User: The target is a glycosyl transferase of family 1, from Flavobacteriales.

Target sequence: MKKKIIISAFSSLYTDQRIEKVCRTLHENGYQMELIGNDWNGAEQMERPYPFSRIHLSSTSLKTAYFEFNWKLYHQLKKKSDHNTILYANDVDALLSNYLIAKKLNIPLVFDSHEIFSEMPAIQGKMSQKIWRYLEKKVIPKLKFMITASGSYAKWFQKKYGADPVVIQNAPRRQDFTMEIPENNPKIFLYQGSINPFRGIDKAILAMHHLDGVVFKIAGDGPRKKEYQALVSREKLDHKVQFLGKLKPEDLRKITVTADVGMSIEENGGESYFYSLPNKVLDCIQSRVPLILSNLPEMQNIKNQFDVGEIIKDHQPENIAAAVQKILDNGRESYQDELEKASKVFCWENEEIKLLKVFEKASE

Starting minibinder: DDDDDDDEEEEDELSDKIVDKIFPIFSYVMGIVDLIEKLDDEDDDDEEEKKEKKDLMKLFKDALDLLDKIFD

Predicted structure:
């Protein structure tokens, strides 16, 4: 019987696709595992083939919630862990508790940094950034087992801390695509993901002034949703922009496969966005949807391998619109050969092999 | 042996003592950061607010120095 794995994340777990994929892979490969999240952003009902729980957080601010989570998580890990346990910490906001228990029990710790947490846009220039940088600086150089989500992230961690993380991309599971491409009227331009700053959503909304016969659908939720809804109303774009809300992964995919053009046009809101390989890029590839891309390193790398869309010149609304129009003029059908090739490369089945090797090494 | 039991109890108390110091210090640091960031979001031309921010920055730095001693 393989070692026990306790996986933890500051997450409601419900829509966390990376956590679902890593947990299912480990479960299906014979690991006894338990998943611990929290209820900060909700406690949606979900079914998983492995045990999971959510730590209740009573804090009224995110900063105190991070402390409360780590305090409660530490005590749960202390009770649940033994010398046959591997700890799997997801992002730096779950790292402190895992690190302390791993050190106390001298047991393996695998740290999966999904993003460069200290360099995320929401905390750029804030004092809270200094705390996350401090924690990273004190812990990351001491780690034996580290994972991150892109090659650019791995280079960043190597340069900053001398780390050598294994790159495991947020790739979706491989999907067959044998259905006919829908003939949409109007054409569908789709954003999927969190409605956060620096995702170019506001500029894509304004780009709709320059597009005829196109509807912009926004599937997600986030802190800027109300602000962007107000923008749509103020610009009199209500007939061209639809907010679909936060969807379950299976429902989201049904929408994504219908789109004519997707988007991932992250702005330079910090090194985490600059070096990211966003999930939505790989999701669009698996749905055979061409997309507009920002001019950033991981986007360029994909475009150089496979012609899956268009890189925007910049975030001016007319240049976003020009990239969308070019894809619409080419037609979704014209991208299908390249998207098919890309879909066989950028899939979870290729990534999970690396995940299993990390845990084989941690089990030694 | 009583000495063996005492050593194990002292090791457990040292581990709890480390946790008892780290988590409250991080809570204190998070509280300081919250206050500093509220001052940055407000009108900071007020001399009293500038002094309060300076005092908070000093407390922040002192708390991180304490964490450094604990983490080694």
């Amino acid at each position: 019987m393989k070692k026990k794995i306790i996986i933890s994340a500051f997450s409601s777990l419900y829509t966390d696709q990376r956590i679902e994929k890593v947990c299912r892979t480990l479960h299906e490969n014979g690991y006894q595992m338990e998943l611990i999240g929290n209820d900060w952003n909700g406690a949606e009902q979900m079914e998983r083939p492995y045990p999971f729980s959510r730590i209740h957080l009573s804090s009224t601010s995110l900063k105190t919630a991070y402390f409360e989570f780590n305090w409660k998580l530490y005590h749960q890990l202390k009770k649940k862990s033994d010398h046959n346990t591997i700890l799997y910490a997801n992002d730096v906001d779950a790292l402190l508790s895992n690190y302390l228990i791993a050190k106390k029990l001298n047991i393996p710790l695998v740290f999966d940094s999904h993003e460069i947490f200290s360099e995320m846009p929401a905390i750029q220039g804030k004092m809270s950034q200094k705390i996350w940088r401090y924690l990273e600086k004190k812990v990351i150089p001491k780690l034996k087992f580290m994972i991150t989500a892109s090659g650019s992230y791995a280079k960043w961690f190597q340069k900053k801390y001398g780390a050598d993380p294994v790159v495991i991309q947020n790739a979706p599971r491989r999907q067959d695509f044998t259905m006919e491409i829908p003939e949409n009227n109007p054409k569908i331009f789709l954003y999927q993901g969190s409605i956060n700053p620096f995702r170019g959503i506001d500029k894509a909304i304004l780009a709709m002034h320059h597009l005829d016969g196109v509807v912009f659908k926004i599937a997600g939720d986030g802190p800027r949703k109300k602000e962007y809804q107000a923008l749509v109303s103020r610009e009199k774009l209500d007939h061209k922009v639809q907010f679909l809300g936060k969807l379950k992964p299976e429902d989201l995919r049904k929408i994504t496969v219908t789109a004519d053009v997707g988007m991932s046009i992250e702005e330079n809101g910090g090194e985490s966005y600059f070096y990211s390989l966003p999930n939505k890029v790989l999701d669009c590839i698996q749905s055979r949807v061409p997309l507009i891309l920002s001019n950033l390193p991981e986007m360029q790398n994909i475009k150089n391998q496979f012609d899956v869309g268009e890189i925007i010149k910049d975030h001016q609304p007319e240049n976003i619109a020009a990239a969308v129009q070019k894809i619409l003029d080419n037609g979704r059908e014209s991208y299908q050969d390249e998207l098919e090739k890309a879909s066989k490369v950028f899939c979870w089945e290729n990534e999970e092999i690396k995940l299993l090797k990390v845990f084989e090494k941690a089990s030694e | 042996d009583d000495d063996d039991d005492d050593d194990e109890e002292e090791e457990d108390e040292l581990s709890d003592k480390i946790v008892d110091k780290i988590f409250p210090i991080f809570s204190y640091v998070m509280g300081i950061v919250d206050l500093i960031e509220k001052l940055d979001d407000e009108d900071d031309d007020d001399e009293e607010e500038k002094k309060e921010k300076k005092d908070l920055m000093k407390l922040f730095k002192d708390a991180l120095d304490l964490l450094d001693k604990i983490f080694d």

Advisor: All structures and binding effects here are predicted by computation, not measured in a laboratory.

User: What does p.Met30Trp do in the binder's first helix?

Advisor: Predicted affinity rises, and this mutant becomes the parent, the design on which further substitutions are made. Methionine rests against target Lys63 and Ile131. Tryptophan keeps both and also reaches Tyr66, Ser128 and Trp132. Its broad ring probably fills this largely nonpolar patch better, outweighing the loss of binder Asp34's salt bridge to target Lys63.

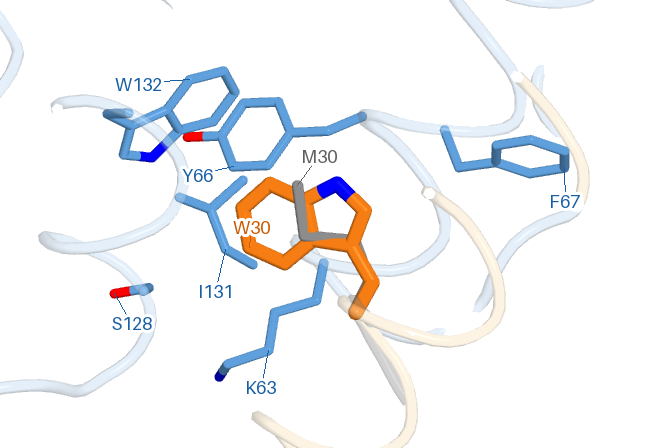
Binder p.Met30Trp is shown with the old side chain gray, the new one orange, and target residues including Tyr66, Ile131 and Trp132 blue. In every panel, a dashed line is a polar contact in that particular model; the discussion ignores those that don't recur across predictions.

User: What about p.Ser15Asn with p.Val19Met, earlier in that helix?

Advisor: The mutant scores below the parent and is set aside. Binder position 15 loses touch with target Lys104, while position 19 trades target Tyr74 for Leu100 and Lys103. Compact valine may fit better than flexible methionine, but either substitution could be responsible.

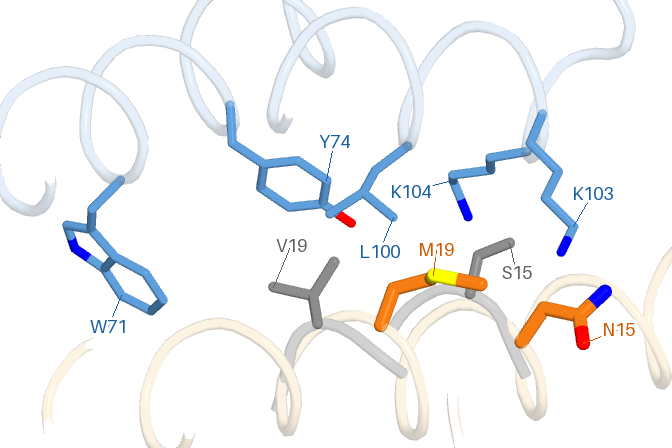
Binder p.Ser15Asn and p.Val19Met appear with target Tyr74, Leu100, Lys103 and Lys104.

User: And p.Trp30Arg?

Advisor: Predicted affinity falls, so tryptophan stays. Of the ring's target partners, arginine retains only Lys63. Binder Asp34 regains its salt bridge, but binder Val33 and Phe60 lose some packing. A narrow, positive side chain probably covers the nonpolar surface poorly and sits uneasily beside lysine.

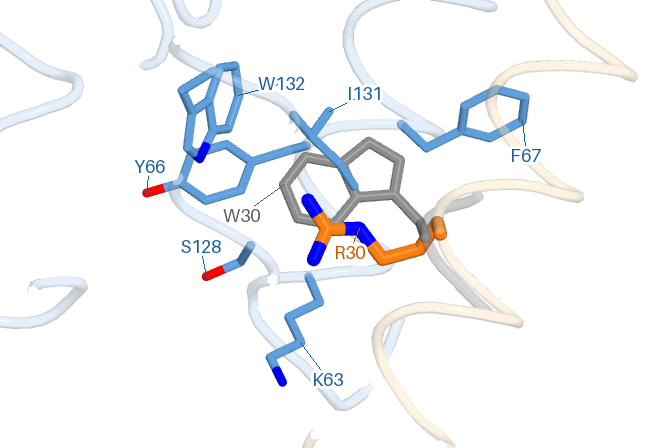
Binder p.Trp30Arg appears with target Lys63, Tyr66 and Trp132.

User: How does p.Asp16Glu fare in the first helix?

Advisor: It is predicted to be tolerated, with no real gain, so the parent keeps aspartate. Both acids form salt bridges with target Lys78 and Lys104, suggesting that these flexible lysines accommodate either length.

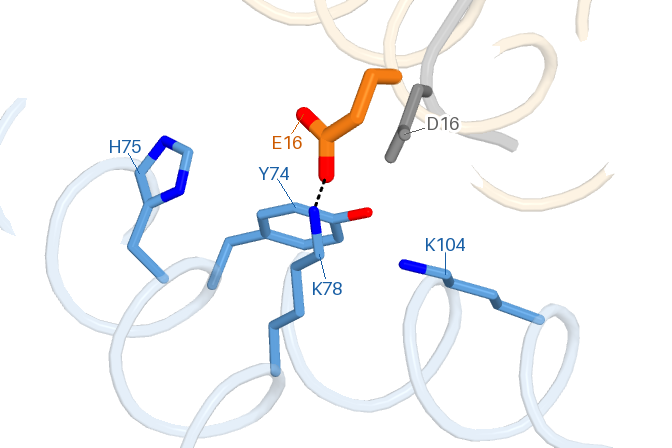
Binder p.Asp16Glu is drawn with target Lys78 and Lys104.

User: What happens with p.Phe26Tyr, a turn from binder Trp30?

Advisor: Predicted affinity increases, making this the new parent. The ring keeps target Leu96 but exchanges Ile131 and Tyr134 for Phe67 and Leu135. Binder Trp30 also gains target Phe67, and binder Asp34 hydrogen-bonds to target Ser61. The added hydroxyl has no evident hydrogen-bond partner on the target, so the benefit may come from repacking.

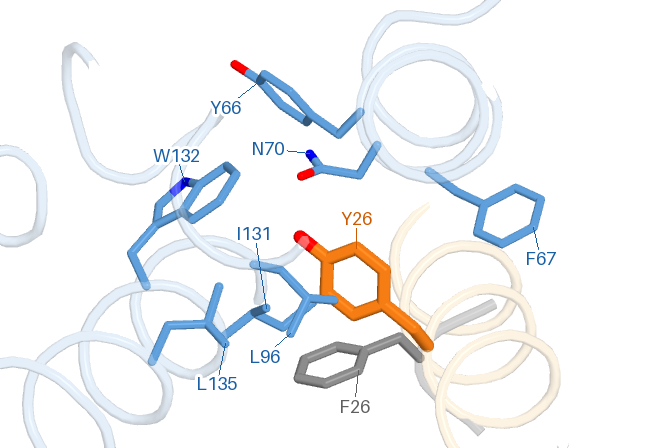
Binder p.Phe26Tyr appears with target Phe67, Leu96 and Leu135.

User: And p.Asp12Glu, early in the first helix?

Advisor: Predicted affinity is essentially unchanged, and aspartate stays. Its salt bridge to target Lys104 disappears, and glutamate finds no lasting partner, so that bridge seems to contribute little.

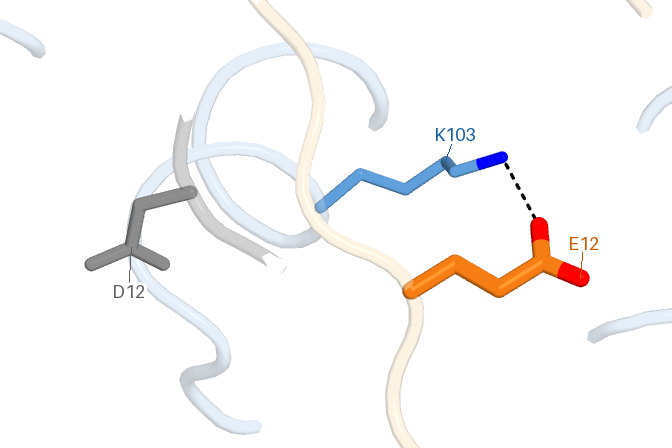
Binder p.Asp12Glu appears near target Lys103, with the old binder overlaid on the new pose.

User: What if p.Asp12Glu comes with p.Ser15Ile?

Advisor: The pair scores level with the parent and is not kept. Binder Glu12 touches target Lys104 without a salt bridge. Isoleucine lies against target Lys103 and Lys104, where serine only grazes the latter. Binder Val19 gains target Leu100, but binder Asp16 loses its bridge to target Lys78, so gains and losses may cancel.

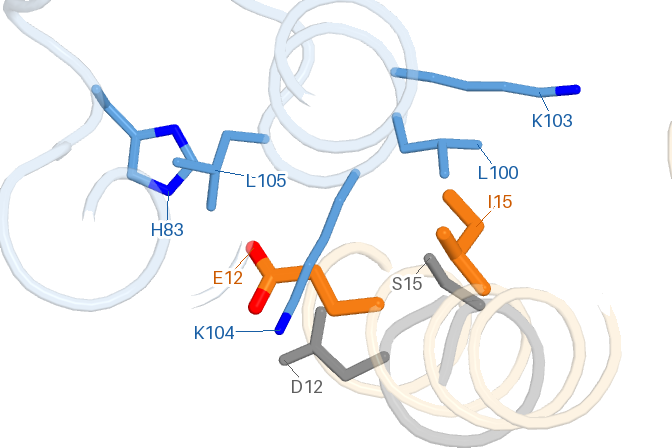
Binder p.Asp12Glu and p.Ser15Ile are drawn with target Leu100, Lys103 and Lys104.

User: What does p.Glu37Thr do, late in the first helix?

Advisor: Predicted affinity falls sharply, so glutamate stays. Its salt bridge to target Lys63 gives way to a glancing contact from the short, neutral threonine. The binder shifts, gaining contacts with target Trp71, His75 and Leu96 while losing some with Met127, Ile131 and Leu135. The long acid probably anchors this end of the helix.

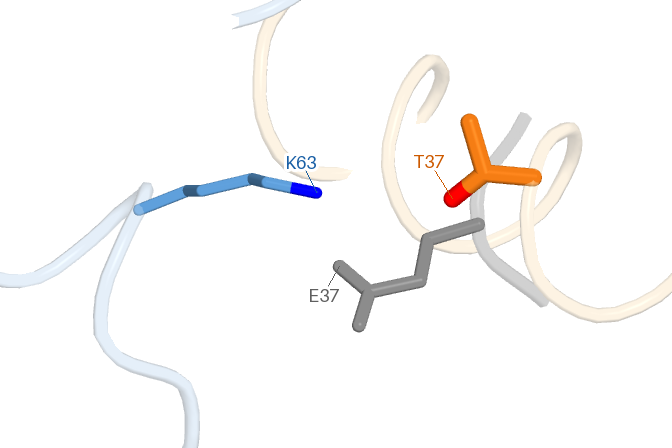
Binder p.Glu37Thr appears beside target Lys63.

User: How about p.Asp16Pro with p.Asp34Glu, both in the first helix?

Advisor: The combination is predicted to be damaging and is dropped. Binder Glu34 preserves aspartate's contacts with target Ser61 and Lys63, whereas Pro16 loses the bridges to target Lys78 and Lys104. Proline also tends to disrupt helices, making it the likelier cause, though it is not tried alone.

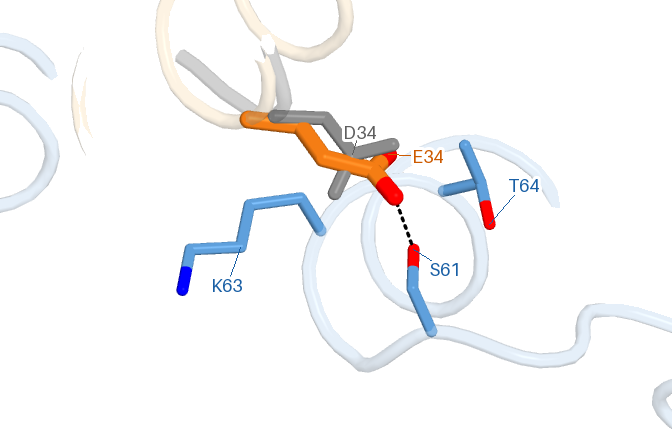
Binder p.Asp34Glu appears with target Ser61, Lys63 and Thr64.

User: And p.Asp16Arg with p.Leu67Ile, one in each helix?

Advisor: This mutant scores far below the parent, which stands. Binder Ile67 still meets target Tyr134, but Arg16 loses the lysine bridges. Binder Tyr26, Trp30 and Asp34 also lose contacts, although Val19 gains target Trp71. Charge repulsion is a plausible cause, but isoleucine's weaker preference for helices could contribute.

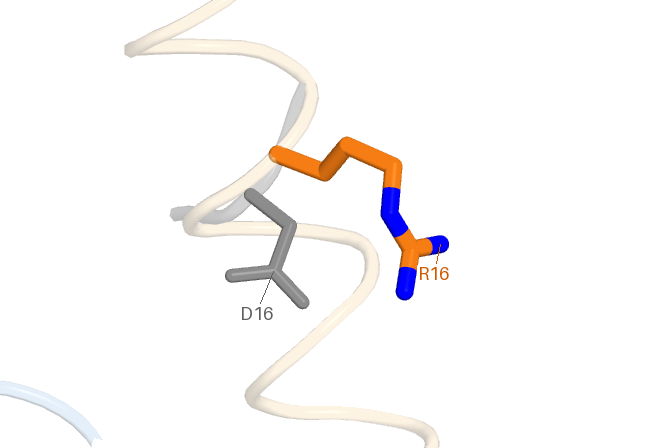
Binder p.Asp16Arg is shown with the old binder overlaid on the new pose and no target residue near enough to draw.

User: What does p.Ser15Arg do next door?

Advisor: Predicted affinity holds steady, and serine stays. Arginine turns a faint touch on target Lys104 into packing and a hydrogen bond to its backbone. The contacts do not explain why no gain follows.

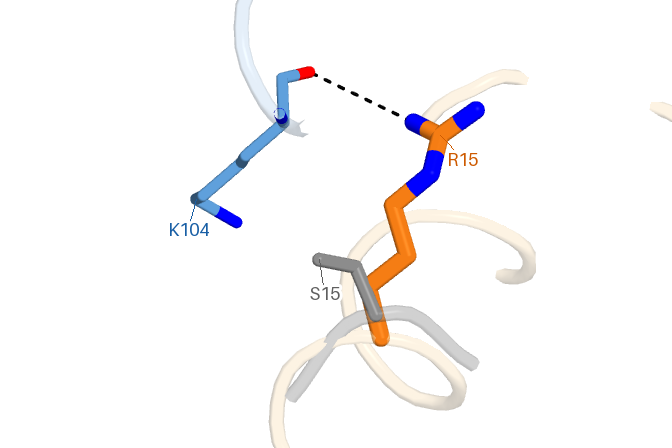
Binder p.Ser15Arg is drawn beside target Lys104.

User: What about p.Ser27Gly with p.Trp30Glu in the first helix?

Advisor: Predicted affinity decreases steeply, and neither is kept. In the parent, both positions touch target Phe67, and tryptophan spans the patch around target Ile131. The mutant cannot be placed reliably, so its contacts are unknown. Glycine may loosen the helix, and glutamate probably suits the nonpolar patch poorly.

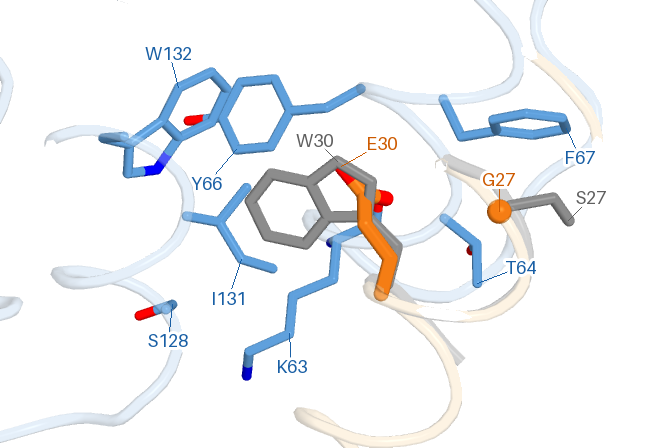
Binder p.Ser27Gly and p.Trp30Glu appear with target Lys63, Phe67, Ile131 and Trp132.

User: And p.Ser27Lys with p.Phe71Gln, the latter in the binder's terminal loop?

Advisor: Predicted affinity decreases, so the parent remains. Binder Lys27 still touches target Phe67. Position 71 leaves target Leu96, Tyr99, Lys138 and Val139 for Leu100, Lys103, Lys104 and a hydrogen bond to Tyr74. Target Lys138 gains packing from binder Asp68 but loses its bridge to binder Asp72. Removing the aromatic ring may be the main cost, though the substitutions are not separated.

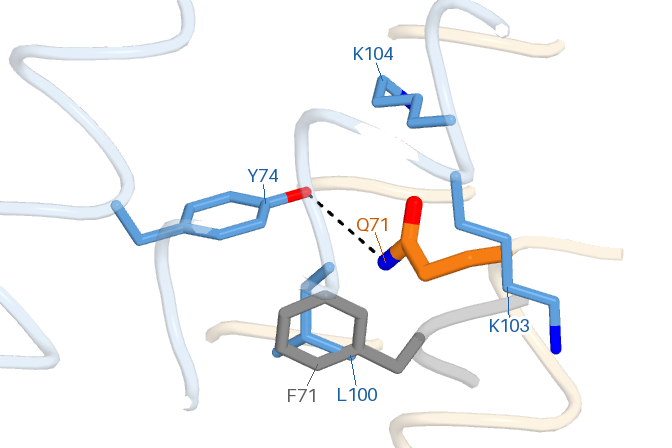
Binder p.Phe71Gln appears with target Tyr74, Leu100, Lys103 and Lys104, with the old binder overlaid on the new pose.

User: How does p.Ile36Ala fare, late in the first helix?

Advisor: It is predicted to be tolerated but brings no advantage, so isoleucine stays. Alanine still reaches target Met127, suggesting that bulk matters little here.

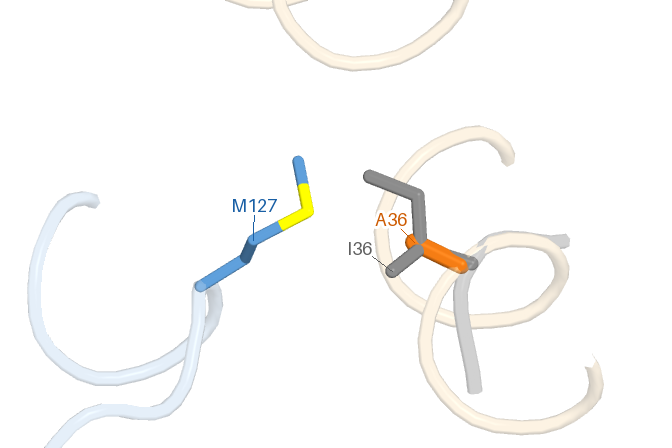
Binder p.Ile36Ala appears beside target Met127.

User: What about p.Phe60Tyr in the second helix with p.Asp72Arg at the binder's end?

Advisor: The pair scores below the parent and is discarded. Binder Tyr60 keeps target Met127, Lys130 and Ile131 and adds a hydrogen bond to Met127's backbone. Position 72 swaps a salt bridge with target Lys138 for a hydrogen bond from its own backbone to target Lys142. Positive charge near these lysines may hurt, but a cost from tyrosine cannot be excluded.

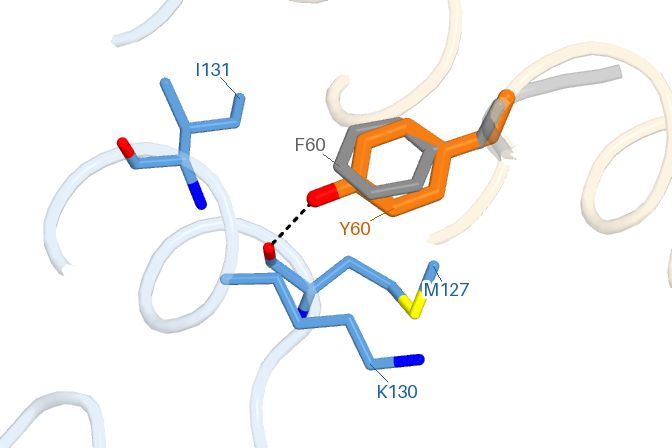
Binder p.Phe60Tyr is drawn with target Met127, Lys130 and Ile131.

User: And p.Val29Met in the first helix with p.Lys61Glu in the second?

Advisor: Together they are predicted to be advantageous, and both enter the parent. Methionine, like valine, rests on target Ile131. Binder Lys61 has no stable target partner, whereas glutamate forms a salt bridge with target Lys130. Binder Glu37 gains a hydrogen bond to target Ser128, while binder Asp68's backbone loses one to target Tyr134. The new charge pair plausibly helps, but methionine may share the credit.

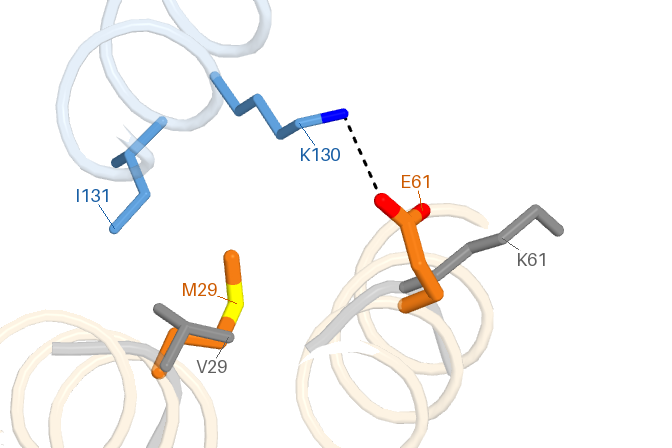
Binder p.Val29Met and p.Lys61Glu appear with target Lys130 and Ile131.

User: Which design comes out best overall?

Advisor: The one carrying p.Phe26Tyr, p.Val29Met, p.Met30Trp and p.Lys61Glu. Its predicted affinity is far above the starting design's, and its interface is modelled with confidence.

Final sequence: DDDDDDDEEEEDELSDKIVDKIFPIYSYMWGIVDLIEKLDDEDDDDEEEKKEKKDLMKLFEDALDLLDKIFD

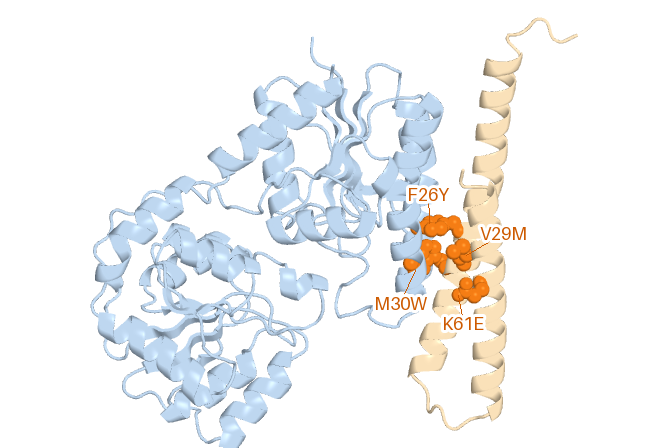
The whole final complex shows the target in pale blue and the binder in pale orange, with substituted side chains as orange spheres.

User: What does this target want from a binder?

Advisor: The predictions favor an aromatic core bordered by acids that meet the target's lysines. Single substitutions support tryptophan at binder position 30, against target Tyr66, Phe67, Ile131 and Trp132; tyrosine at 26, against target Phe67, Leu96 and Leu135; and glutamate at 37, paired with target Lys63.

Paired substitutions point less firmly to an acid at binder position 16, phenylalanine at 71, and Met29 together with Glu61. Binder Phe23, Phe60, Leu64, Leu67 and Asp68 also line the modelled interface, though none is varied alone. Positions 12, 15 and 36 tolerate some change.

The predictions disfavor charged replacements for binder Trp30 and a short, neutral replacement for Glu37. More tentatively, they argue against proline or glycine within the first helix, and against arginine at 16 or 72, where acids can pair with target lysines.